# Antibody substitutions against a Streptomyces GYD domain-containing protein

The target is a GYD domain-containing protein from Streptomyces: MGKWIVVAQYGKGETYFTEVLRRLTGTRDEALEALRAATLTYGAPMREKWREVYRFPGGDSYLVIVKGAVSLTEYRIGIAEKVWDSNDPAVAKAVDASEGTYQDTPPAG

The starting antibody Fv, numbered sequentially along each chain: VH: QVQLVQSGAEVKKPGASVKVSCKASGYTFLRSNMNWVRQAPGQGLEWMGEIRISDGKTYYDEKFQGRVTMTRDTSISTAYMELSRLRSDDTAVYYCAREIFTRESDTTYWGQGTTVTVSS VL: DIQMTQSPSFLSASVGDRVTITCRASQSEKSEAAWYQQKPEKAPKRLIYKYSNLDSGVPSRFSGSGSGTEFTLTISSLQPEDFATYYCQQESDEGDTFGQGTKLEIK

In silico complex, binder last:
């Protein structure tokens, strides 16, 4: 269990934007499900003509290309886990407690 | 080849409703937006609105808000336009038109038109 | 709530002539333009999109130009099959608007 955000990053003109789409507490798989759901709907213009969704290697972020009637916009959407919060020491403690039991390698079959 | 075939001509009384169908064949129905355009006798083209086929989301021209409903049935590759509270100035030929956009091209396909006559 | 004015409304010309049809829109922010040809008893056919791009299969004698609130369709040398009604269209994220049309007839 962890604290996750789904985040979109995009440019508009010469400005770069970062937007947190969702905050959730859950497993990485639950965060990935929220991510996949966001790629299907985020950034939809009023008259969306088509959408293309590409998954980056690793599977934790996506490129989303959306065509409106006259617009074409590209978004990078991904997940991130909160590992520190100065106002909530339990976040770091939860990460520390799982350190000896948390594994970065895929489970053995 | 993409083909759009519309339902047949209709005669209606003022105050009634009409529902025109537009059946698509050929290319993938789900990857298109369907537009509806009408043309009164001797007059020009008038855009009514569009429906995104994949999820049914619609956008209507302000002139038709509250009277027009666009729907689709993906199981039979058919889009519908319903116009309610008909008046004599709704007499027109009604067209469905499909836009196909890719990164390299776009094209449009039109149905043959459906004549709707509103008279007392 | 875009207004479109197309001129002329009616044009009489001979085969081989060069003709120009003009559209003016009340606004053009975040918009694009197209041109359509319609023959009697037929559905419209798009000729030009994004002001100047020729649609697939459209002869090179058709060309579009302009931007913003004023744009034109030019036919460089009229052919017998070009006698029709022509419509401009402005496309935007808020909807589409057609001009009132230009009827092009044989002189």
């Amino acid at each position: 269990m962890g604290k996750w955000i789904v985040v979109a990053q995009y440019g508009k003109g010469e400005t770069y934007f970062t937007e947190v789409l969702r905050r959730l507490t859950g497993t990485r798989d639950e965060a990935l499900e929220a991510l996949r759901a966001a790629t299907l709907t985020y950034g939809a213009p009023m008259r969306e003509k088509w959408r293309e969704v590409y998954r980056f290697p690793g599977g934790d972020s996506y490129l989303v290309i959306v065509k409106g009637a006259v617009s074409l916009t590209e978004y990078r959407i991904g997940i991130a886990e909160k590992v520190w919060d100065s106002n909530d020491p339990a976040v770091a403690k939860a990460v520390d407690a799982s350190e000896g039991t948390y594994q970065d390698t895929p489970p053995a079959g | 080849q993409v083909q759009l075939v519309q339902s047949g001509a209709e005669v209606k009384k003022p105050g009634a409703s009409v529902k025109v169908s537009c059946k698509a064949s050929g290319y993938t129905f789900l990857r298109s937006n369907m537009n509806w355009v009408r043309q009164a006798p001797g007059q020009g083209l008038e855009w009514m609105g569009e429906i995104r086929i994949s999820d049914g989301k619609t956008y209507y021209d302000e002139k038709f808000q509250g009277r027009v409903t666009m729907t689709r049935d993906t199981s039979i590759s058919t889009a519908y336009m319903e116009l309610s509270r008909l008046r004599s100035d709704d007499t027109a030929v009604y067209y469905c038109a499909r836009e196909i956009f890719t990164r390299e091209s776009d094209t449009t396909y039109w149905g043959q038109g459906t004549t709707v006559t509103v008279s007392s | 709530d875009i207004q479109m004015t197309q001129s002329p409304s009616f044009l009489s010309a001979s085969v081989g002539d060069r003709v120009t049809i003009t559209c003016r829109a009340s606004q053009s922010e975040k918009s694009e333009a197209a041109w359509y040809q319609q023959k009697p008893e037929k559905a419209p056919k798009r000729l030009i999109y994004k002001y100047s791009n020729l649609d697939s299969g459209v002869p090179s004698r058709f060309s579009g130009s302009g931007s913003g609130t004023e744009f034109t369709l030019t036919i460089s040398s009229l052919q017998p099959e070009d006698f029709a009604t022509y419509y401009c269209q402005q496309e935007s994220d808020e909807g589409d608007t057609f001009g009132q049309g230009t009827k092009l007839e044989i002189k």

Every structure and binding effect described here is a computed prediction, and nothing has been measured.

## Heavy-chain Arg103Tyr + light-chain Asp93Thr

Heavy-chain Arg103, in CDR-H3, rests against target Trp50 and forms a salt bridge with Glu52. Light-chain Asp93, in CDR-L3, grazes target Met46, Arg47, Ala69 and Val70. With tyrosine and threonine in their places, computed binding is about the same, so the starting design stays. The candidate cannot be placed reliably on the target, leaving its contacts unknown.

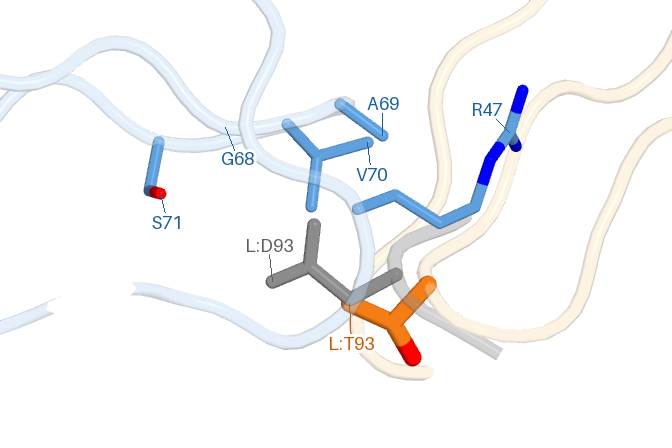
Light-chain Asp93Thr near target Arg47, Ala69 and Val70, with the old side chain gray, the new one orange and target residues blue. In every panel, a dashed line is a polar contact in that particular model; a bond that most other predictions lack is treated as absent in the text.

## Light-chain Ser92Trp

Light-chain Ser92 hydrogen-bonds to target Arg47 through its own backbone. Swapping in a bulky tryptophan leaves computed binding roughly level, and the substitution is not kept. A backbone bond could survive a change of side chain, but the modelled pose is too uncertain to confirm that.

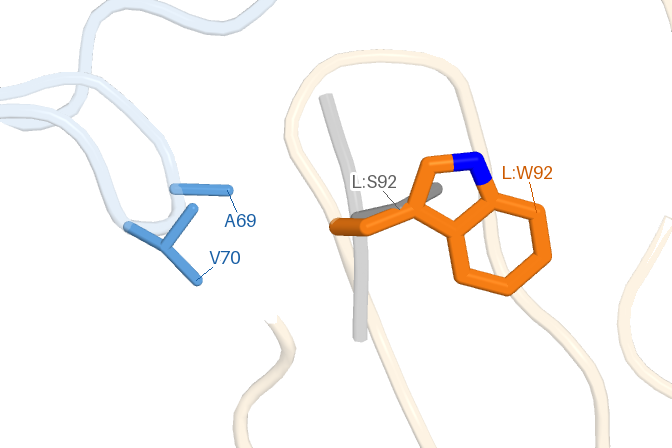
Light-chain Ser92Trp beside target Ala69 and Val70.

## Light-chain Asp93Gly + Gly95Pro

Light-chain Asp93, which skims the target's loops, becomes glycine, while Gly95, in faint contact with target Arg47, becomes proline. This candidate is expected to be a weaker binder than the starting design. No dependable pose emerges. Loosening the backbone at one position and restricting it at another may distort CDR-L3.

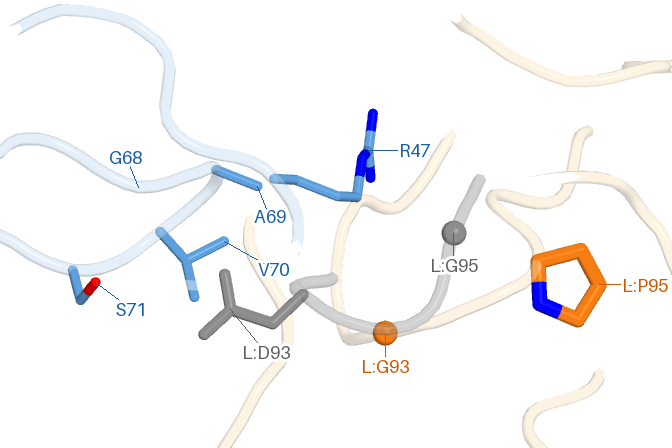
Light-chain Asp93Gly + Gly95Pro, overlaid on the earlier pose near target Arg47, Ala69 and Val70.

## Light-chain Asp93Phe + Glu94Phe

Phenylalanines replace light-chain Asp93, with its glancing contacts, and Glu94, which has no lasting contact with the target. Computed binding hardly moves, and the starting design stays. Phe93 lies against target Val70, Phe94 brushes Met46 and Arg47, and the light-chain Gly95 backbone gains a hydrogen bond to Arg47. Removing negative charge near that arginine may offset these gains.

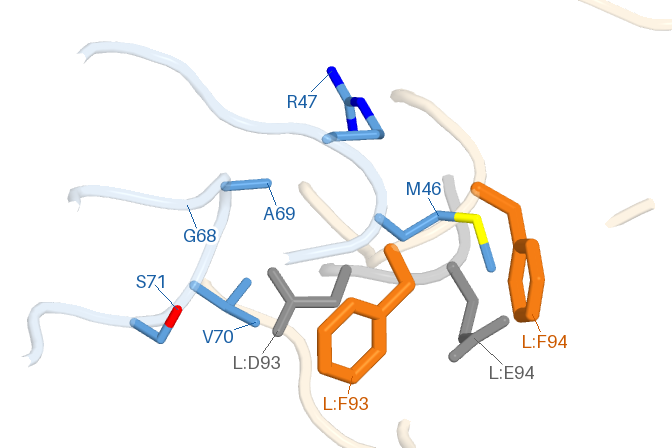
Light-chain Asp93Phe + Glu94Phe with target Met46, Arg47 and Val70.

## Light-chain Glu91Ile

Light-chain Glu91, in CDR-L3, just reaches target Val70. When it becomes isoleucine, computed binding goes up, making this the best design so far. Ile91 makes only light contact with target Arg47, Ala69 and Val70, so tight packing is an unlikely explanation. A nonpolar side chain probably suits the Ala69 and Val70 patch better than a carboxylate, which is costly to shield from water.

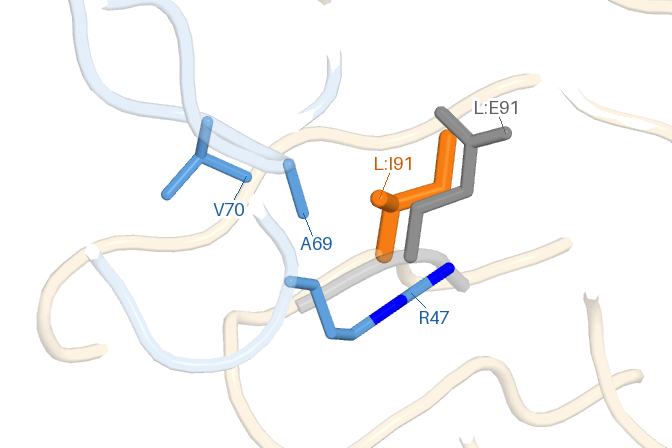
Light-chain Glu91Ile near target Arg47, Ala69 and Val70.

## Heavy-chain Glu50Asp + Tyr59Leu

In CDR-H2, heavy-chain Glu50 forms salt bridges with target Arg47 and Lys49, while Tyr59 leans on Met46 and Arg47. Shortening them to aspartate and leucine makes little difference to computed binding, and neither is kept.

Asp50 reaches only Arg47, and Leu59 preserves the tyrosine's packing. Nearby gains and losses may cancel: heavy-chain Lys57 picks up target Met46, for example, while heavy-chain Trp47 loses target Arg47.

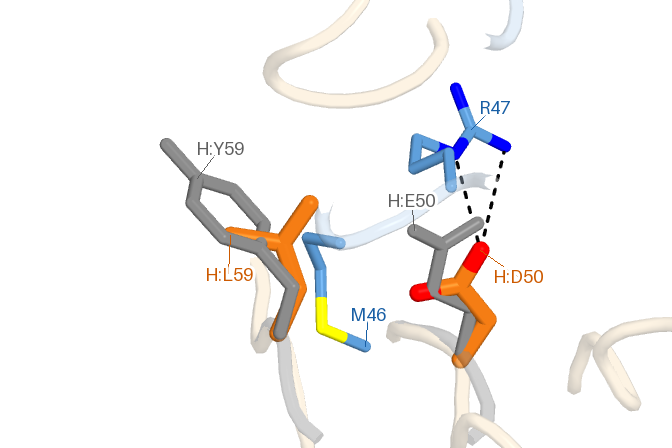
Heavy-chain Glu50Asp + Tyr59Leu by target Met46 and Arg47, with the old binder overlaid on the new pose.

## Heavy-chain Asn33Glu + light-chain Lys30Phe

Heavy-chain Asn33, in CDR-H1, lightly touches target Glu48 and Lys49, and light-chain Lys30, in CDR-L1, grazes Val70. They become glutamate and phenylalanine. Computed binding holds steady, so the pair is set aside. Glu33 packs and forms a salt bridge with Lys49, but heavy-chain Glu99 loses its own bridge to that lysine, suggesting a mere exchange of partners. Phe30 remains marginal to Val70.

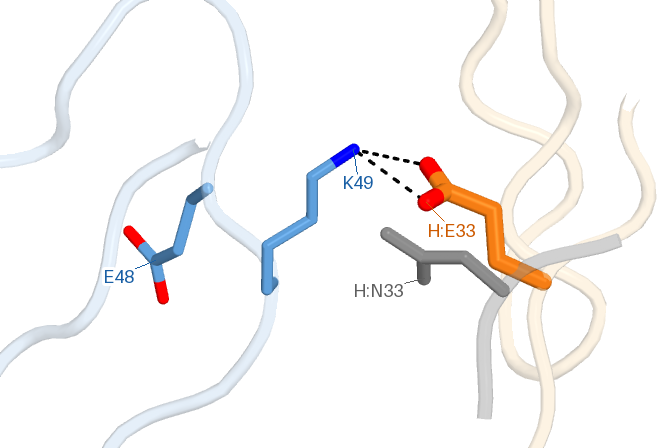
Heavy-chain Asn33Glu beside target Glu48 and Lys49.

## Heavy-chain Arg31Phe + light-chain Asp96Tyr

Heavy-chain Arg31 makes a salt bridge with target Glu52, as light-chain Asp96 does with target Arg47. With phenylalanine and tyrosine there, computed binding goes down sharply, and the model finds no convincing pose. Neutral rings cannot replace those charge pairs, which probably explains the drop, though this candidate cannot show how much each substitution costs.

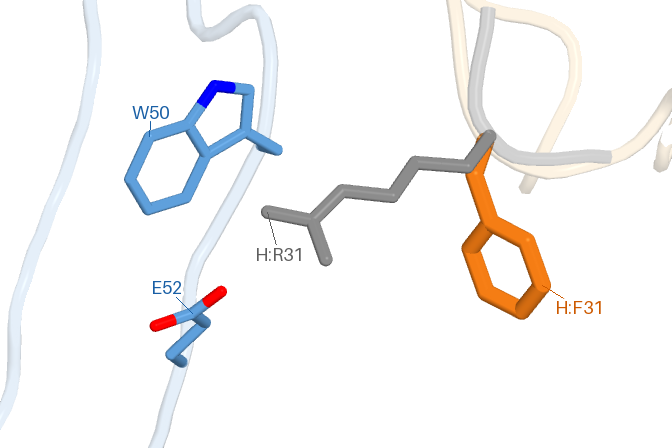
Heavy-chain Arg31Phe, overlaid on the earlier pose near target Trp50 and Glu52.

## Heavy-chain Phe101Arg + light-chain Glu32Asp

Heavy-chain Phe101, which sits against target Lys49 and Trp50, becomes arginine. Light-chain Glu32, resting on target Val70, shortens to aspartate. Computed binding is essentially unchanged, and neither carries forward.

Arg101 hydrogen-bonds to Trp50 through its own backbone and also bonds to the backbone of target Ala69. However, it brings positive charge close to target Lys49 and Lys67, and repulsion may cancel the benefit. Asp32 only skims Val70.

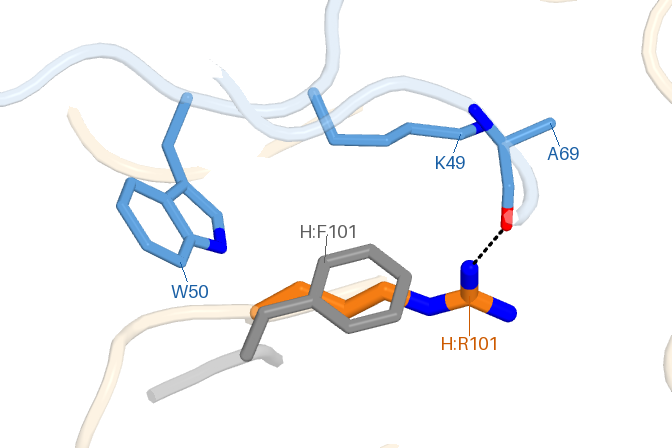
Heavy-chain Phe101Arg with target Lys49, Trp50 and Ala69.

## Heavy-chain Glu50Tyr

Tyrosine replaces heavy-chain Glu50, the salt-bridge partner of target Arg47 and Lys49. The result is expected to be a weaker binder than the best design so far, and its pose is unresolved. Since aspartate is tolerated here alongside Tyr59Leu, the likely problem is the lost charge, the added bulk or both.

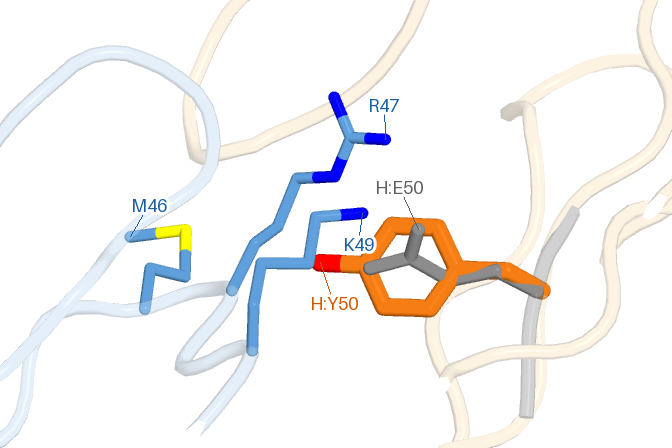
Heavy-chain Glu50Tyr, overlaid on the earlier pose near target Met46, Arg47 and Lys49.

## Heavy-chain Arg31Phe + light-chain Lys30Thr

Heavy-chain Arg31, paired with target Glu52, becomes phenylalanine, and light-chain Lys30, at the edge of target Val70, becomes threonine. Computed binding goes down. Thr30 settles against Val70, but Phe31 finds no stable contact. Both candidates carrying Arg31Phe lose ground, which points to the missing salt bridge, although neither isolates it.

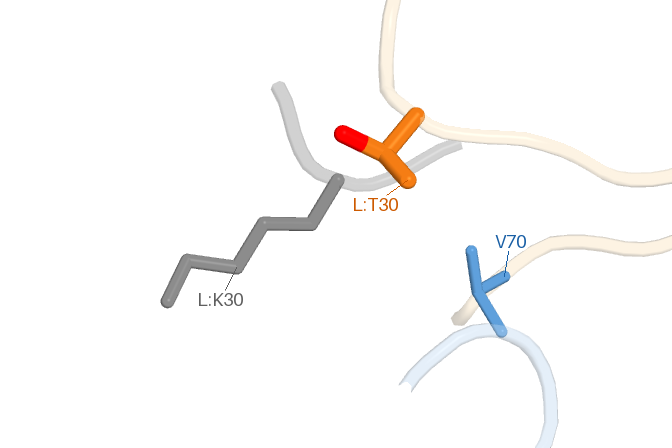
Light-chain Lys30Thr beside target Val70.

## Heavy-chain Phe101Thr

The ring of heavy-chain Phe101 contacts target Lys49 and Trp50. Trading it for a small threonine leaves computed binding about where it is, so phenylalanine stays. Thr101 holds on to Trp50 alone, and heavy-chain Glu50 gains packing against target Arg47. An aromatic ring appears dispensable here.

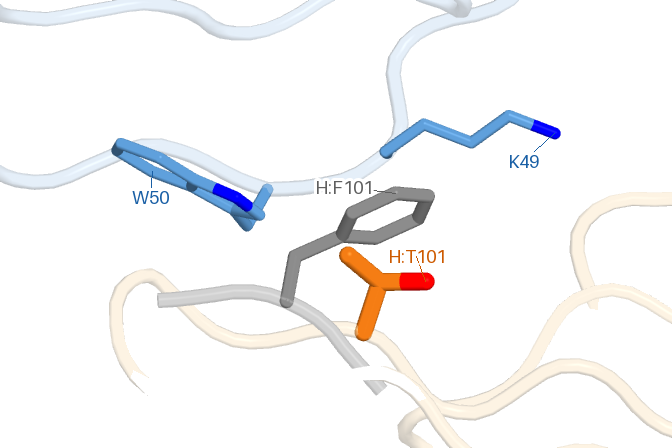
Heavy-chain Phe101Thr with target Lys49 and Trp50.

## Light-chain Lys30Glu + Ile91Glu

Glutamates replace light-chain Lys30, which brushes target Val70, and Ile91, which lightly meets Arg47, Ala69 and Val70. This candidate is expected to be a weaker binder. Both glutamates graze Val70, and Glu91 also reaches Ala69, so the contacts explain little. Undoing the earlier gain from isoleucine is the likeliest cause.

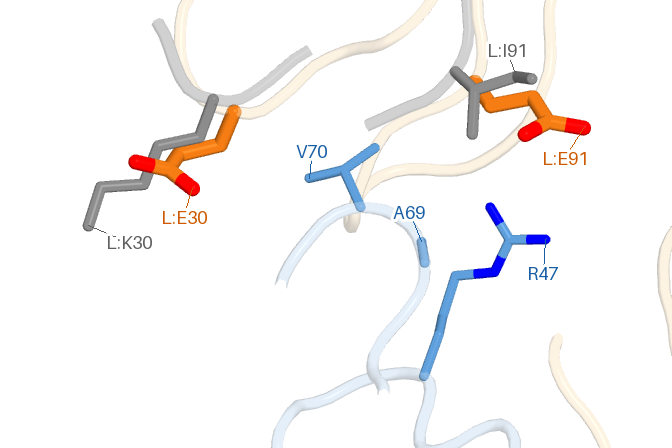
Light-chain Lys30Glu + Ile91Glu near target Arg47, Ala69 and Val70.

## Heavy-chain Phe101Glu + light-chain Ser92Thr

Heavy-chain Phe101, against target Lys49 and Trp50, becomes glutamate. Light-chain Ser92, whose backbone bonds to target Arg47, becomes threonine. Computed binding goes up, and both join Ile91 in the best design so far.

Glu101 retains the packing and adds a salt bridge with target Lys67, while Thr92 keeps the backbone bond. Light-chain Asp93 gains a hydrogen bond to the backbone of target Ala69. Against that, heavy-chain Arg52 loses its bond to the backbone of target Glu48, and light-chain Lys50 nears the like-charged Lys67. Matching the target's lysines with an acid plausibly achieves what arginine and threonine at 101 do not, but Thr92 may share the credit.

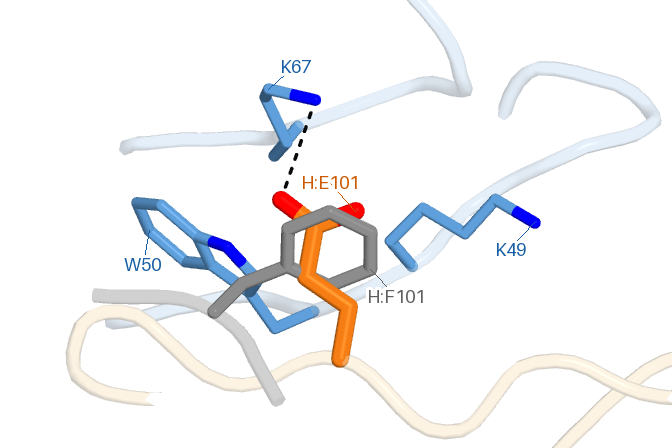
Heavy-chain Phe101Glu with target Lys49, Trp50 and Lys67.

## Heavy-chain Tyr59Phe

Heavy-chain Tyr59 now rests on target Met46, and phenylalanine removes just its hydroxyl. With computed binding much the same, the substitution is not adopted. Phe59 contacts both Met46 and Arg47, and heavy-chain Arg52 regains its bond to the backbone of target Glu48. The hydroxyl seems to contribute little.

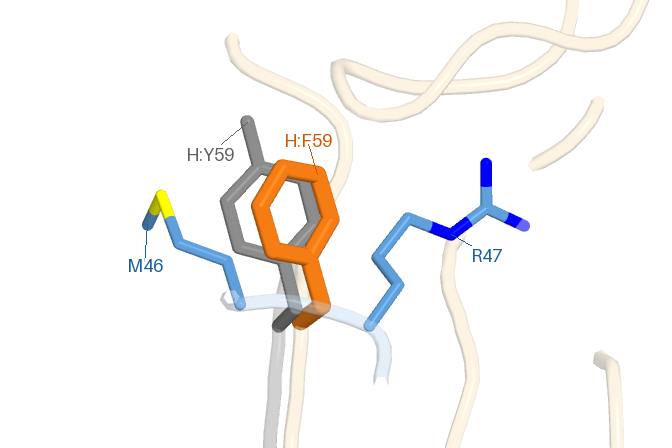
Heavy-chain Tyr59Phe by target Met46 and Arg47, with the old binder overlaid on the new pose.

## Heavy-chain Asn33Ile + Tyr59Val

At this stage heavy-chain Asn33 hydrogen-bonds to the backbone of target Met46, and Tyr59 lies against the same residue. With isoleucine and valine in their places, the candidate is expected to be a stronger binder and becomes the best design so far.

Val59 fits against target Met46 and Arg47, while Ile33 only brushes Glu48 and Lys49. Heavy-chain Lys57 now bonds to the Met46 backbone and heavy-chain Glu99 gains packing with Lys49, although heavy-chain Glu104 approaches the like-charged target Glu52. The branched nonpolar side chains may let their neighbors settle more favorably, but their separate effects are unknown.

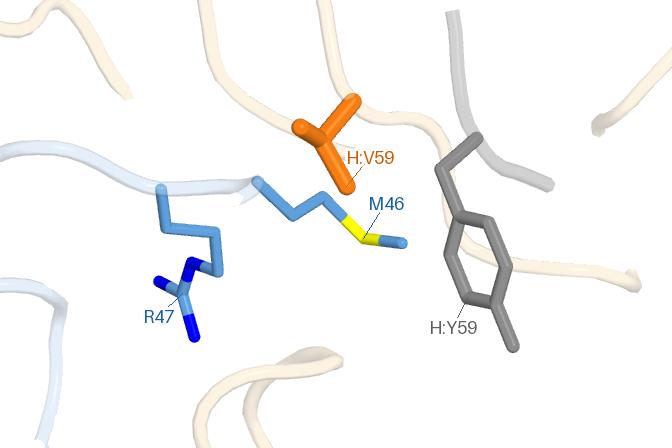
Heavy-chain Tyr59Val beside target Met46 and Arg47.

## Light-chain Lys30Glu

Glutamate reverses the charge of light-chain Lys30, on the fringe of target Val70. Computed binding shows no real change, and lysine stays. Glu30 touches Val70 just as faintly. This supports the idea that Ile91Glu drives the loss when the two are combined, though the surrounding design now differs.

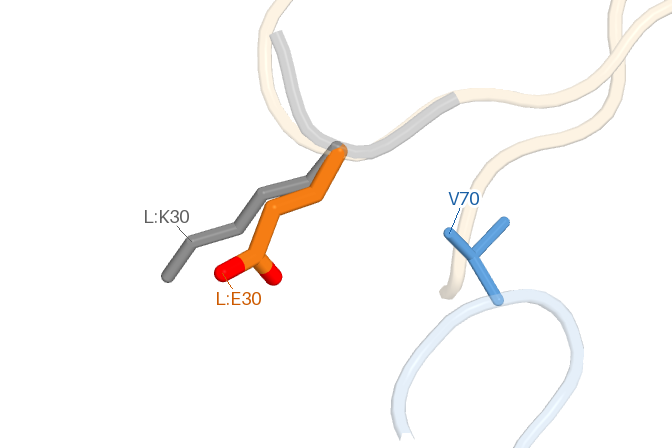
Light-chain Lys30Glu near target Val70.

## Heavy-chain Glu50Asp + Arg103Tyr

Heavy-chain Glu50 lies against target Arg47 and forms salt bridges with it and Lys49. Heavy-chain Arg103 rests on target Trp50 and pairs with Glu52. When they become aspartate and tyrosine, computed binding goes down.

Asp50 keeps the Arg47 bridge and Tyr103 keeps the Trp50 contact, but their links to Lys49 and Glu52 disappear. Heavy-chain Arg52 gains a bridge to target Glu48, among other shifts. Each substitution is tolerated in an earlier pairing, so the cost may come from losing both links together or from the changed surroundings.

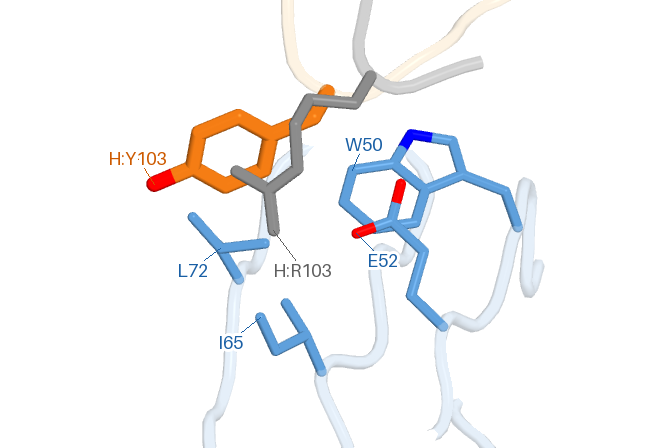
Heavy-chain Arg103Tyr with target Trp50, Glu52, Ile65 and Leu72.

## The final design and the target's preferences

The best design overall carries heavy-chain Asn33Ile + Tyr59Val + Phe101Glu and light-chain Glu91Ile + Ser92Thr. It is expected to be a much stronger binder than the starting design, with moderate confidence in its modelled interface.

Its sequence: VH: QVQLVQSGAEVKKPGASVKVSCKASGYTFLRSIMNWVRQAPGQGLEWMGEIRISDGKTVYDEKFQGRVTMTRDTSISTAYMELSRLRSDDTAVYYCAREIETRESDTTYWGQGTTVTVSS VL: DIQMTQSPSFLSASVGDRVTITCRASQSEKSEAAWYQQKPEKAPKRLIYKYSNLDSGVPSRFSGSGSGTEFTLTISSLQPEDFATYYCQQITDEGDTFGQGTKLEIK

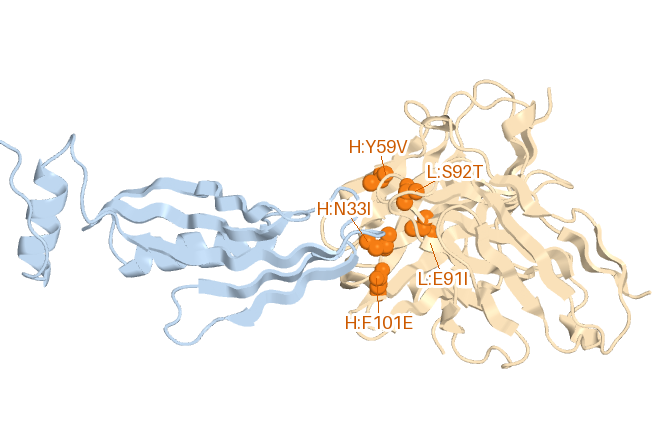
The final complex, with the target pale blue, the binder pale orange and side chains that differ from the start as orange spheres.

The predictions favor acidic side chains facing the target's basic residues. Heavy-chain Glu50 and light-chain Asp96 meet target Arg47, heavy-chain Glu50 and Glu99 meet Lys49, and heavy-chain Glu101 meets Lys67. Near target Glu52, they favor keeping heavy-chain Arg103 and Arg31, although that evidence comes from paired substitutions and only Arg103 holds the bridge in the final model.

Around those charges, they favor modest nonpolar side chains: isoleucine at light-chain 91 beside target Ala69 and Val70, and valine at heavy-chain 59 against Met46 and Arg47, together with isoleucine at heavy-chain 33. In CDR-L3, the backbones of light-chain Thr92 and Gly95 hold target Arg47, while light-chain Asp93 hydrogen-bonds along the target loop from Ala69 to Ser71.

The predictions argue against aromatic replacements at heavy-chain 50 and probably at heavy-chain 31 and light-chain 96. They also disfavor glutamate at light-chain 91 and the light-chain Asp93Gly + Gly95Pro pair. Adding large rings at light-chain 92 to 94 brings no computed gain.